# Mutations in a minibinder against a peptidase C39 domain-containing protein

The target is a peptidase C39 domain-containing protein from Anaerolineae.

Target sequence: MPGNDSQRAYVILSLPFFFQETSESCVAACLRMVLAYWGIKEEEAALRECCQTTRLGTTFPNAAQCVRGFGLQVDEVSGVTWNDLQSWLSNDVYPILSVNLFPLEARWAAHAVAVEQADEQEVVYLDPLFGRRVSDRIPFEQAWQMRRSKALLIRP

Starting minibinder: KDEIKKLLDELMSLMIEFSIKIEDEEEVGDAGYVPTSKDEDHKKIVKAMEKLYKELEKKYKELR

Structure prediction before any mutation:
């Protein structure tokens, strides 16, 4: 019998990545990634309808209402800290964050991303427009602060 | 050089506050690269802040 049964318990699971399918569907794409992580596979079009995506995007309250329909727990938080972000990740909660892209890309636009890892210096996030990206903490934290440091926390 | 950095920090703080104000007043969602302000005065202010920040940042990097 192999002595490495703990190796199966430590299989590294990362968020499945999905590009957003429309210019307004960043929240629905992030929902798709996080739901898939929890074993719920949905197409983005169904998620856009569920969370009421319009030409003005999707609000986090509408996204949260959609998530509850799948029987998952969802918390909307705002005004939270970088330490809170690190704590969620350490508990295998991969949050969806609202950011303003100006500190990151010099474009004033509201956008949603899912965070995979964060430490005191850097953050690794999944951008539904561009894929897996790495940012320094300071500009990313500024981008997040511009959106009230709000997040969706989704768990079974 | 130190003075430009101070202005950049102050402008970033104002940009953060204004971004929150827009969200509170307009109830717009997250739309990716589509700007989410419907108010023409807010759009003008945003463009002015972006232009000023970019100009100050450029000068800051030139003075290194």
């Amino acid at each position: 019998m192999p002595g490495n049964d703990s190796q199966r318990a430590y299989v590294i699971l990362s968020l499945p990545f999905f590009f957003q399918e429309t210019s307004e569907s960043c929240v629905a794409a992030c929902l798709r990634m996080v739901l898939a992580y929890w074993g719920i596979k949905e197409e983005e079009a169904a998620l856009r309808e569920c969370c009421q995506t319009t030409r003005l995007g999707t609000t986090f309250p509408n996204a949260a209402q959609c998530v509850r329909g799948f029987g998952l727990q969802v918390d909307e938080v705002s005004g939270v800290t970088w330490n809170d972000l690190q704590s969620w990740l350490s508990n295998d909660v991969y949050p969806i964050l609202s950011v303003n892209l100006f500190p990151l890309e010099a474009r004033w636009a509201a956008h949603a991303v899912a965070v995979e890892q964060a430490d005191e210096q850097e953050v690794v996030y999944l951008d539904p427009l561009f894929g897996r990206r790495v940012s320094d903490r300071i500009p990313f934290e500024q981008a997040w602060q511009m959106r009230r440091s709000k997040a969706l926390l989704i768990r079974p | 050089k130190d003075e430009i950095k101070k202005l950049l920090d102050e402008l970033m703080s104002l940009m953060i506050e204004f971004s929150i104000k827009i969200e509170d007043e307009e109830e717009v969602g997250d739309a990716g690269y589509v700007p989410t302000s419907k108010d023409e005065d807010h759009k003008k202010i945003v463009k002015a802040m972006e232009k000023l920040y970019k100009e100050l940042e450029k000068k800051y990097k030139e003075l290194r």

All structures and changes in binding described here are computed predictions, unconfirmed by measurement.

## Isoleucine 16 to leucine and alanine 31 to lysine

Mutating isoleucine 16 to leucine in the binder's first helix and alanine 31 to lysine in its loop is predicted to impair binding. Leu16 keeps isoleucine's contacts with target Gln145 and Met146. Ala31 lies against target Leu56 and forms a backbone hydrogen bond with Ala110, whereas Lys31 does neither and only grazes target Ser23, Glu24 and Arg55. The long side chain may unseat the loop, though its effect is not isolated. The starting sequence remains the working design.

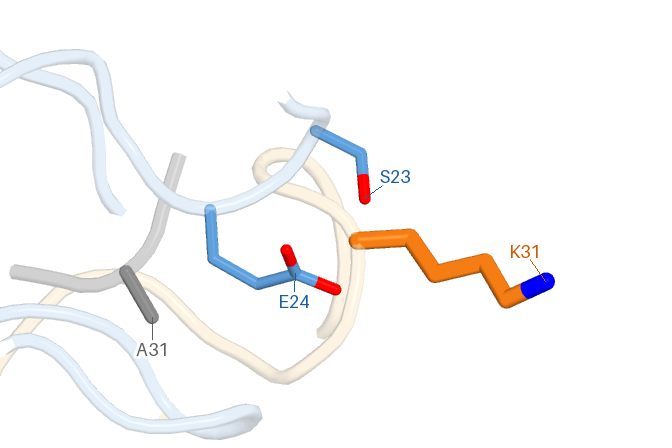
Alanine 31 to lysine near target Ser23 and Glu24, with the old binder laid onto the new pose (old side chain gray, new orange, target residues blue). Only one of the repeated predictions is pictured each time, with dashes for its possible hydrogen bonds; the text counts only contacts that most of the models share.

## Isoleucine 16 to phenylalanine and isoleucine 22 to tyrosine

With isoleucine 16 changed to phenylalanine and isoleucine 22 to tyrosine, both in the first helix, the design is predicted to bind worse. Phe16 still meets target Gln145 and Met146, but Tyr22 loses isoleucine's faint contact with target Trp108. The binder also shifts, perhaps to accommodate the larger rings. Neither mutation is kept.

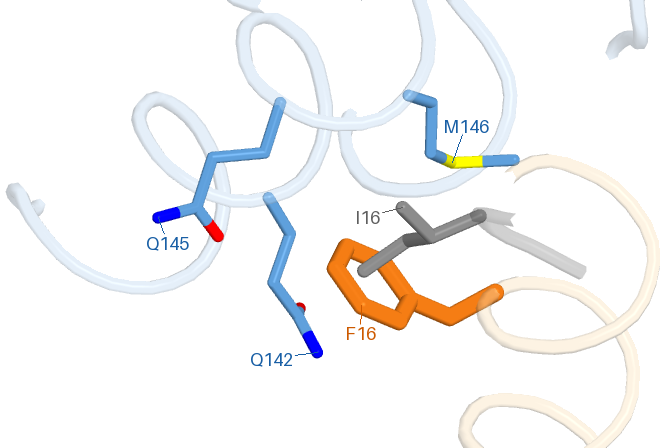
Isoleucine 16 to phenylalanine, with target Gln142, Gln145 and Met146.

## Methionine 12 to isoleucine and glutamate 23 to aspartate

Methionine 12 to isoleucine and glutamate 23 to aspartate, in the first helix, are together predicted to be neutral. Both shorten the side chain's reach: Ile12 touches target Gln142 but no longer Pro103, and Asp23 keeps the salt bridge to target Arg147 but loses that to Lys150. New contacts from the loop may compensate. The working design is unchanged.

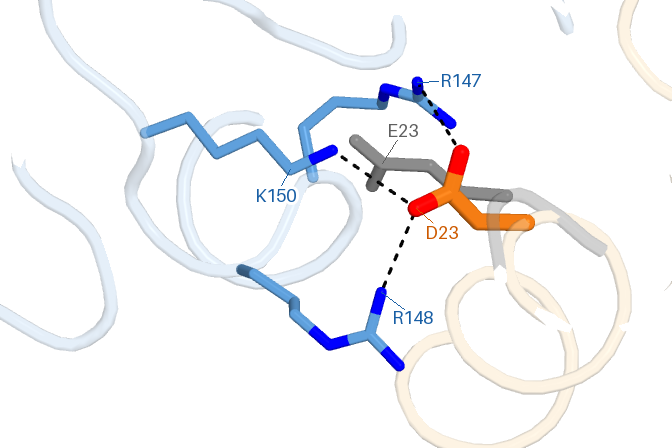
Glutamate 23 to aspartate, with target Arg147, Arg148 and Lys150.

## Valine 46 to alanine

Valine 46 to alanine, in the second helix, is predicted to be deleterious and is not retained. Both residues touch target Trp108, but a lone methyl group probably covers the indole ring less fully than branched valine does.

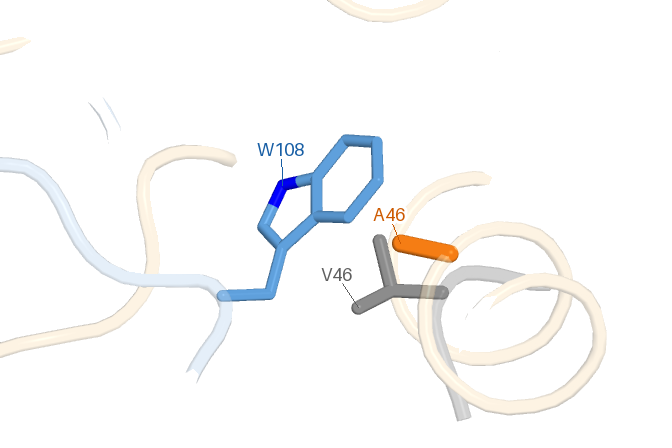
Valine 46 to alanine, beside target Trp108.

## Methionine 15 to phenylalanine and alanine 31 to serine

The design combining methionine 15 to phenylalanine in the first helix with alanine 31 to serine in the loop is inferior by the score and is set aside. Like methionine, Phe15 rests against target Phe102 and Trp108. Ser31 preserves the backbone bond to target Ala110 but exchanges nonpolar Leu56 for charged Glu24 as its neighbor. Either a rigid ring or an added hydroxyl could be responsible.

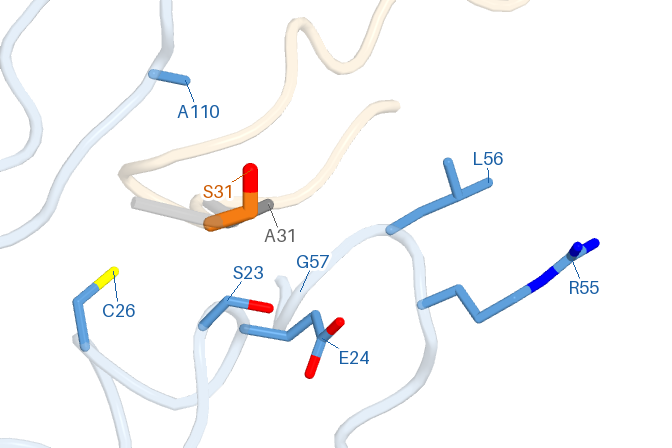
Alanine 31 to serine, with target residues including Glu24, Leu56 and Ala110.

## Glycine 29 to isoleucine and aspartate 30 to threonine

Two loop mutations, glycine 29 to isoleucine and aspartate 30 to threonine, are predicted to leave binding about the same. Ile29 loses glycine's backbone bond to target Leu56. Thr30 only brushes the target, giving up aspartate's hydrogen bonds to Thr58 and Ser98 and its salt bridge to Arg147. The contacts do not explain why these losses cost so little. The pair is not adopted.

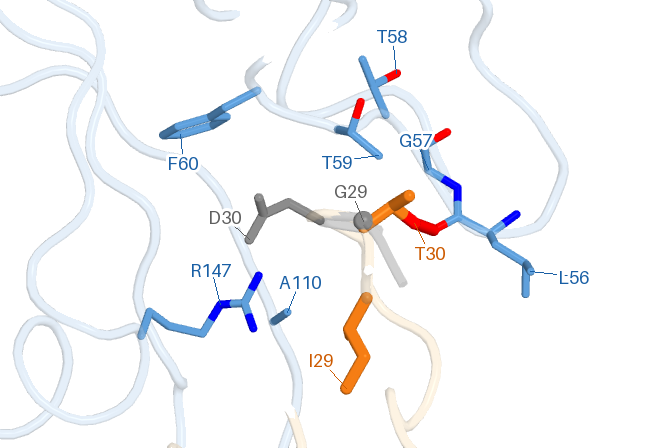
Glycine 29 to isoleucine and aspartate 30 to threonine, with target residues including Leu56, Thr58, Ala110 and Arg147.

## Valine 46 to alanine and tyrosine 53 to aspartate

Valine 46 to alanine with tyrosine 53 to aspartate, both in the second helix, is predicted to impair binding severely. In the working design, Val46 covers target Trp108 and Tyr53 meets Phe102. The variant cannot be placed with confidence, so its contacts are unknown. The loss exceeds that from Ala46 alone, suggesting that a carboxylate is a poor substitute for a ring beside target Phe102. Both mutations are dropped.

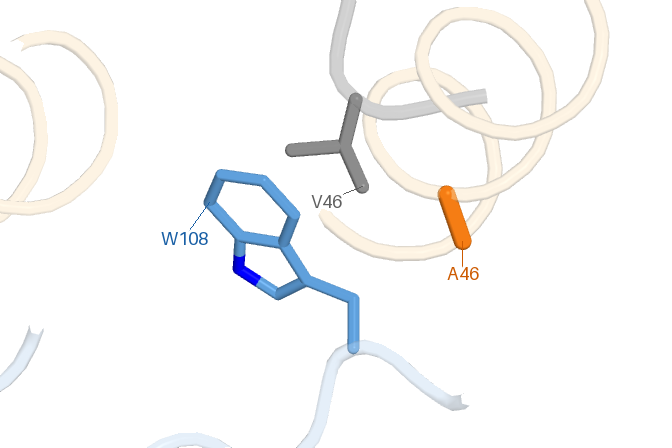
Valine 46 to alanine near target Trp108, with the variant laid onto the earlier design's pose.

## Isoleucine 20 to glycine and glutamate 50 to methionine

Changing isoleucine 20 to glycine in the first helix and glutamate 50 to methionine in the second is predicted to be neutral. Gly20 replaces side-chain contact with target Arg148 by a backbone hydrogen bond. Met50 keeps glutamate's contacts with target Phe102 and Trp108 but loses its hydrogen bond to the Trp108 backbone. Gains and losses may cancel, and the working design stands.

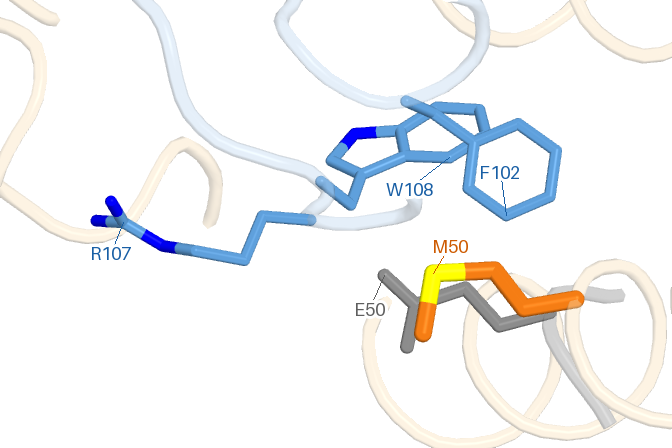
Glutamate 50 to methionine, with target Phe102, Arg107 and Trp108.

## Glycine 29 to proline and lysine 54 to leucine

Glycine 29 to proline in the loop and lysine 54 to leucine in the second helix are together predicted to improve binding. Proline cannot donate a backbone hydrogen bond, and glycine's bond to target Leu56 disappears. Instead, Pro29 nestles against target Leu56 and Gly57 while its backbone bonds to Arg147. Leu54 gives up lysine's packing and hydrogen bond at target Ala106 and meets Phe102. A stiffer loop, better nonpolar packing or both may account for the gain. This becomes the working design.

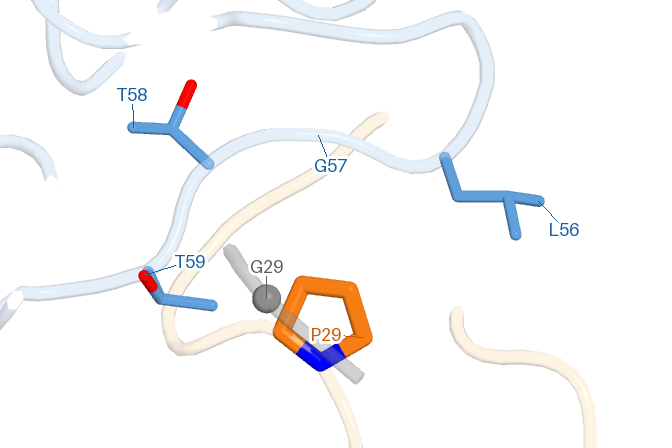
Glycine 29 to proline, with target Leu56, Gly57, Thr58 and Thr59.

## Valine 46 to alanine with Pro29 and Leu54

In this background, valine 46 to alanine is predicted to bind far worse. Ala46 still touches target Trp108, and no other contact changes. The contact pattern does not explain so large a loss, although thinner coverage of the indole is again plausible. Valine stays.

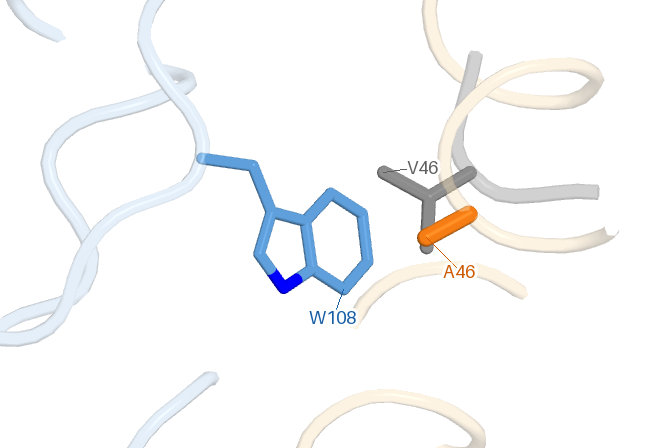
Valine 46 to alanine, next to target Trp108.

## Isoleucine 16 to glutamate and proline 29 to phenylalanine

Isoleucine 16 to glutamate with proline 29 to phenylalanine is predicted to be strongly deleterious. Glu16 keeps contact with target Met146 but loses Gln142 and Gln145. Phe29 spreads along target Leu56 to Thr59, yet lacks proline's backbone bond to Arg147. Placing a charge beside methionine and relaxing the loop could each contribute. Neither is carried forward.

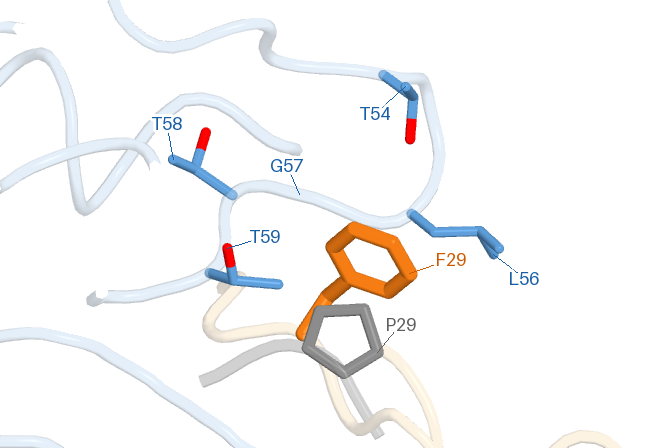
Proline 29 to phenylalanine, with target Thr54 and Leu56 through Thr59.

## Glutamate 50 to methionine

As the sole mutation to the working design, glutamate 50 to methionine is predicted to be neutral. Met50 again lies on target Phe102 and Trp108 without the hydrogen bond, and binder Met12 now reaches Phe102. Nonpolar packing may just offset the lost bond. Glutamate is retained.

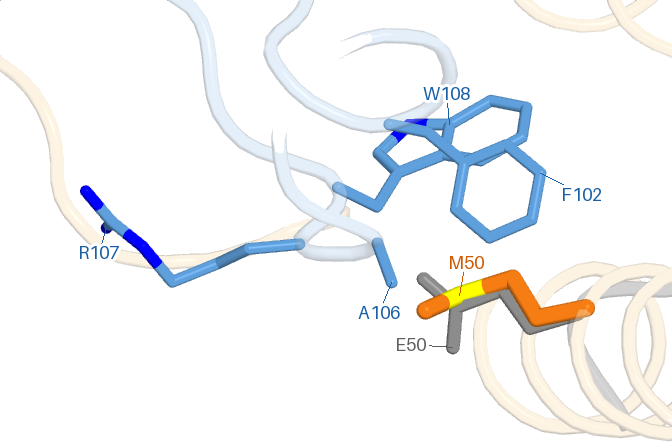
Glutamate 50 to methionine, with target Phe102, Ala106, Arg107 and Trp108.

## Tyrosine 33 to threonine

Tyrosine 33 to threonine, in the loop, is level with the working design by the score and is not adopted. In the starting model, Tyr33 lies among target Leu101, Glu105, Arg107, Leu129 and Phe130, but in the working design it merely grazes Leu56. The smaller Thr33 fits against target Ser23 and Glu24 and hydrogen-bonds to the Arg55 backbone. These added contacts bring no predicted gain.

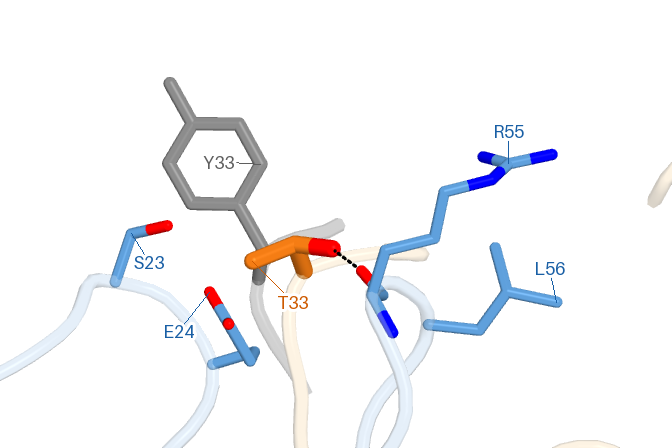
Tyrosine 33 to threonine, with target Ser23, Glu24, Arg55 and Leu56.

## Valine 28 to tryptophan and tyrosine 33 to threonine

Pairing valine 28 to tryptophan with tyrosine 33 to threonine in the loop is predicted to be beneficial. Thr33 makes the contacts just described and adds a backbone hydrogen bond with target Leu56. Val28 only skims target Arg147, and Trp28 finds no lasting partner. Because Thr33 alone is predicted to be neutral, tryptophan appears to matter, possibly by shaping the loop. Both mutations enter the working design.

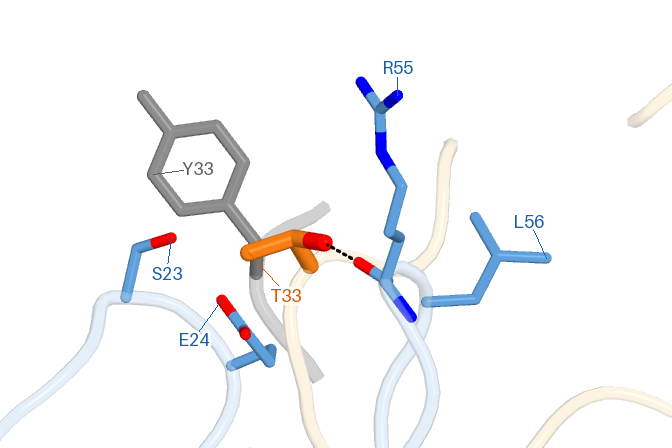
Tyrosine 33 to threonine, shown with target Ser23, Glu24, Arg55 and Leu56.

## Methionine 15 to leucine and valine 46 to alanine

The design with methionine 15 to leucine and valine 46 to alanine is far inferior by the score and is discarded. Leu15 keeps methionine's contacts with target Phe102 and Trp108, but Ala46 now scarcely reaches Trp108, and Thr33 loses its bond to target Arg55. Ala46 is already predicted to be costly alone, so leucine need not be the cause.

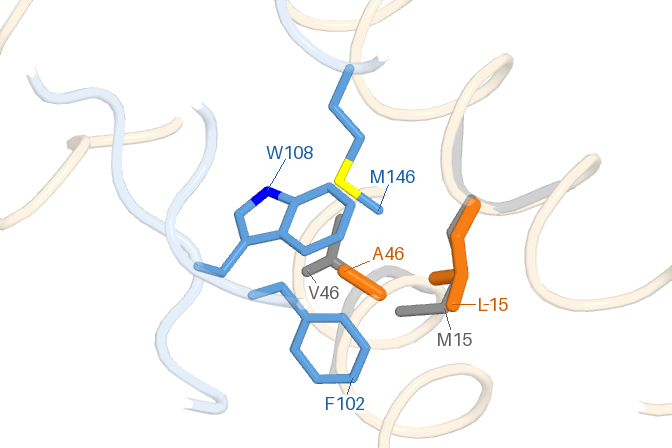
Methionine 15 to leucine and valine 46 to alanine, with target Phe102, Trp108 and Met146.

## Glutamate 50 to methionine with Trp28 and Thr33

Here, glutamate 50 to methionine is predicted to improve binding and joins the working design. Met50 packs against target Phe102 and Trp108, the hydrogen bond is lost, and binder Met12 gains contact with Phe102. A flexible nonpolar side chain suits these rings, but the same contact changes accompany the earlier neutral result and do not explain the difference. The benefit seems to depend on the background.

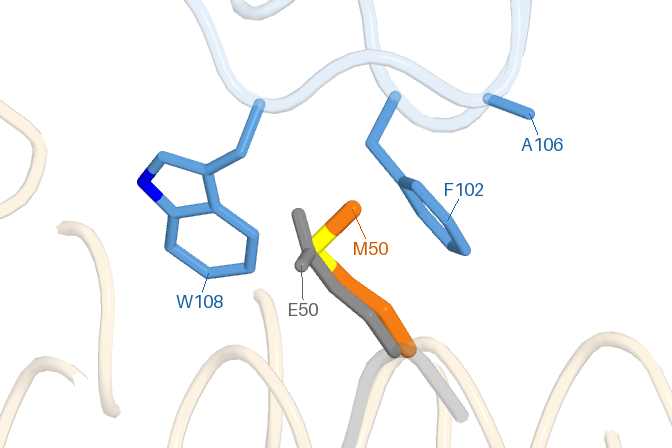
Glutamate 50 to methionine, with target Phe102, Ala106 and Trp108.

## The resulting design

The best design carries Trp28, Pro29, Thr33, Met50 and Leu54. It is predicted to bind far better than the starting design, and its interface is modelled with confidence.

Final sequence: KDEIKKLLDELMSLMIEFSIKIEDEEEWPDAGTVPTSKDEDHKKIVKAMMKLYLELEKKYKELR

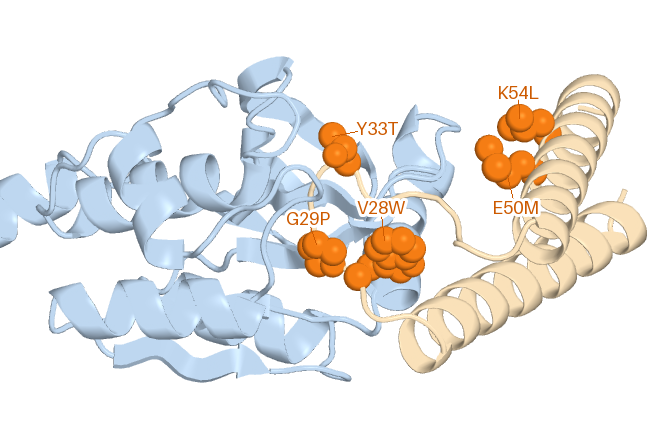
The whole final complex, with the target pale blue, the binder pale orange and side chains that differ from the start as orange spheres.

## What the target asks of a binder

The predictions favor nonpolar coverage of target Phe102 and Trp108, supplied by binder Met12, Met15, Val46, Met50, Tyr53 and Leu54. The evidence is firmest for valine at 46: every design with alanine there fares worse. Along the first helix, binder Ile16 and Ser19 meet target Met146, while acidic Glu23 and Asp24 pair with target Lys150 and Arg148.

In the loop, the predictions favor Trp28 and Pro29, which both touch target Leu56 in the final model, and a compact, polar Thr33 beside target Ser23 and Glu24. Binder Asp30, Ala31 and Gly32 form backbone bonds to target Thr58 and Ala110, although replacing Asp30 is tolerated in one paired design.

Besides alanine at 46, the predictions argue against charge at 16 or 53, replacing Ala31, and aromatic rings at 15, 16, 22 or 29. These further cautions are less certain, because each rests on mutations made in pairs.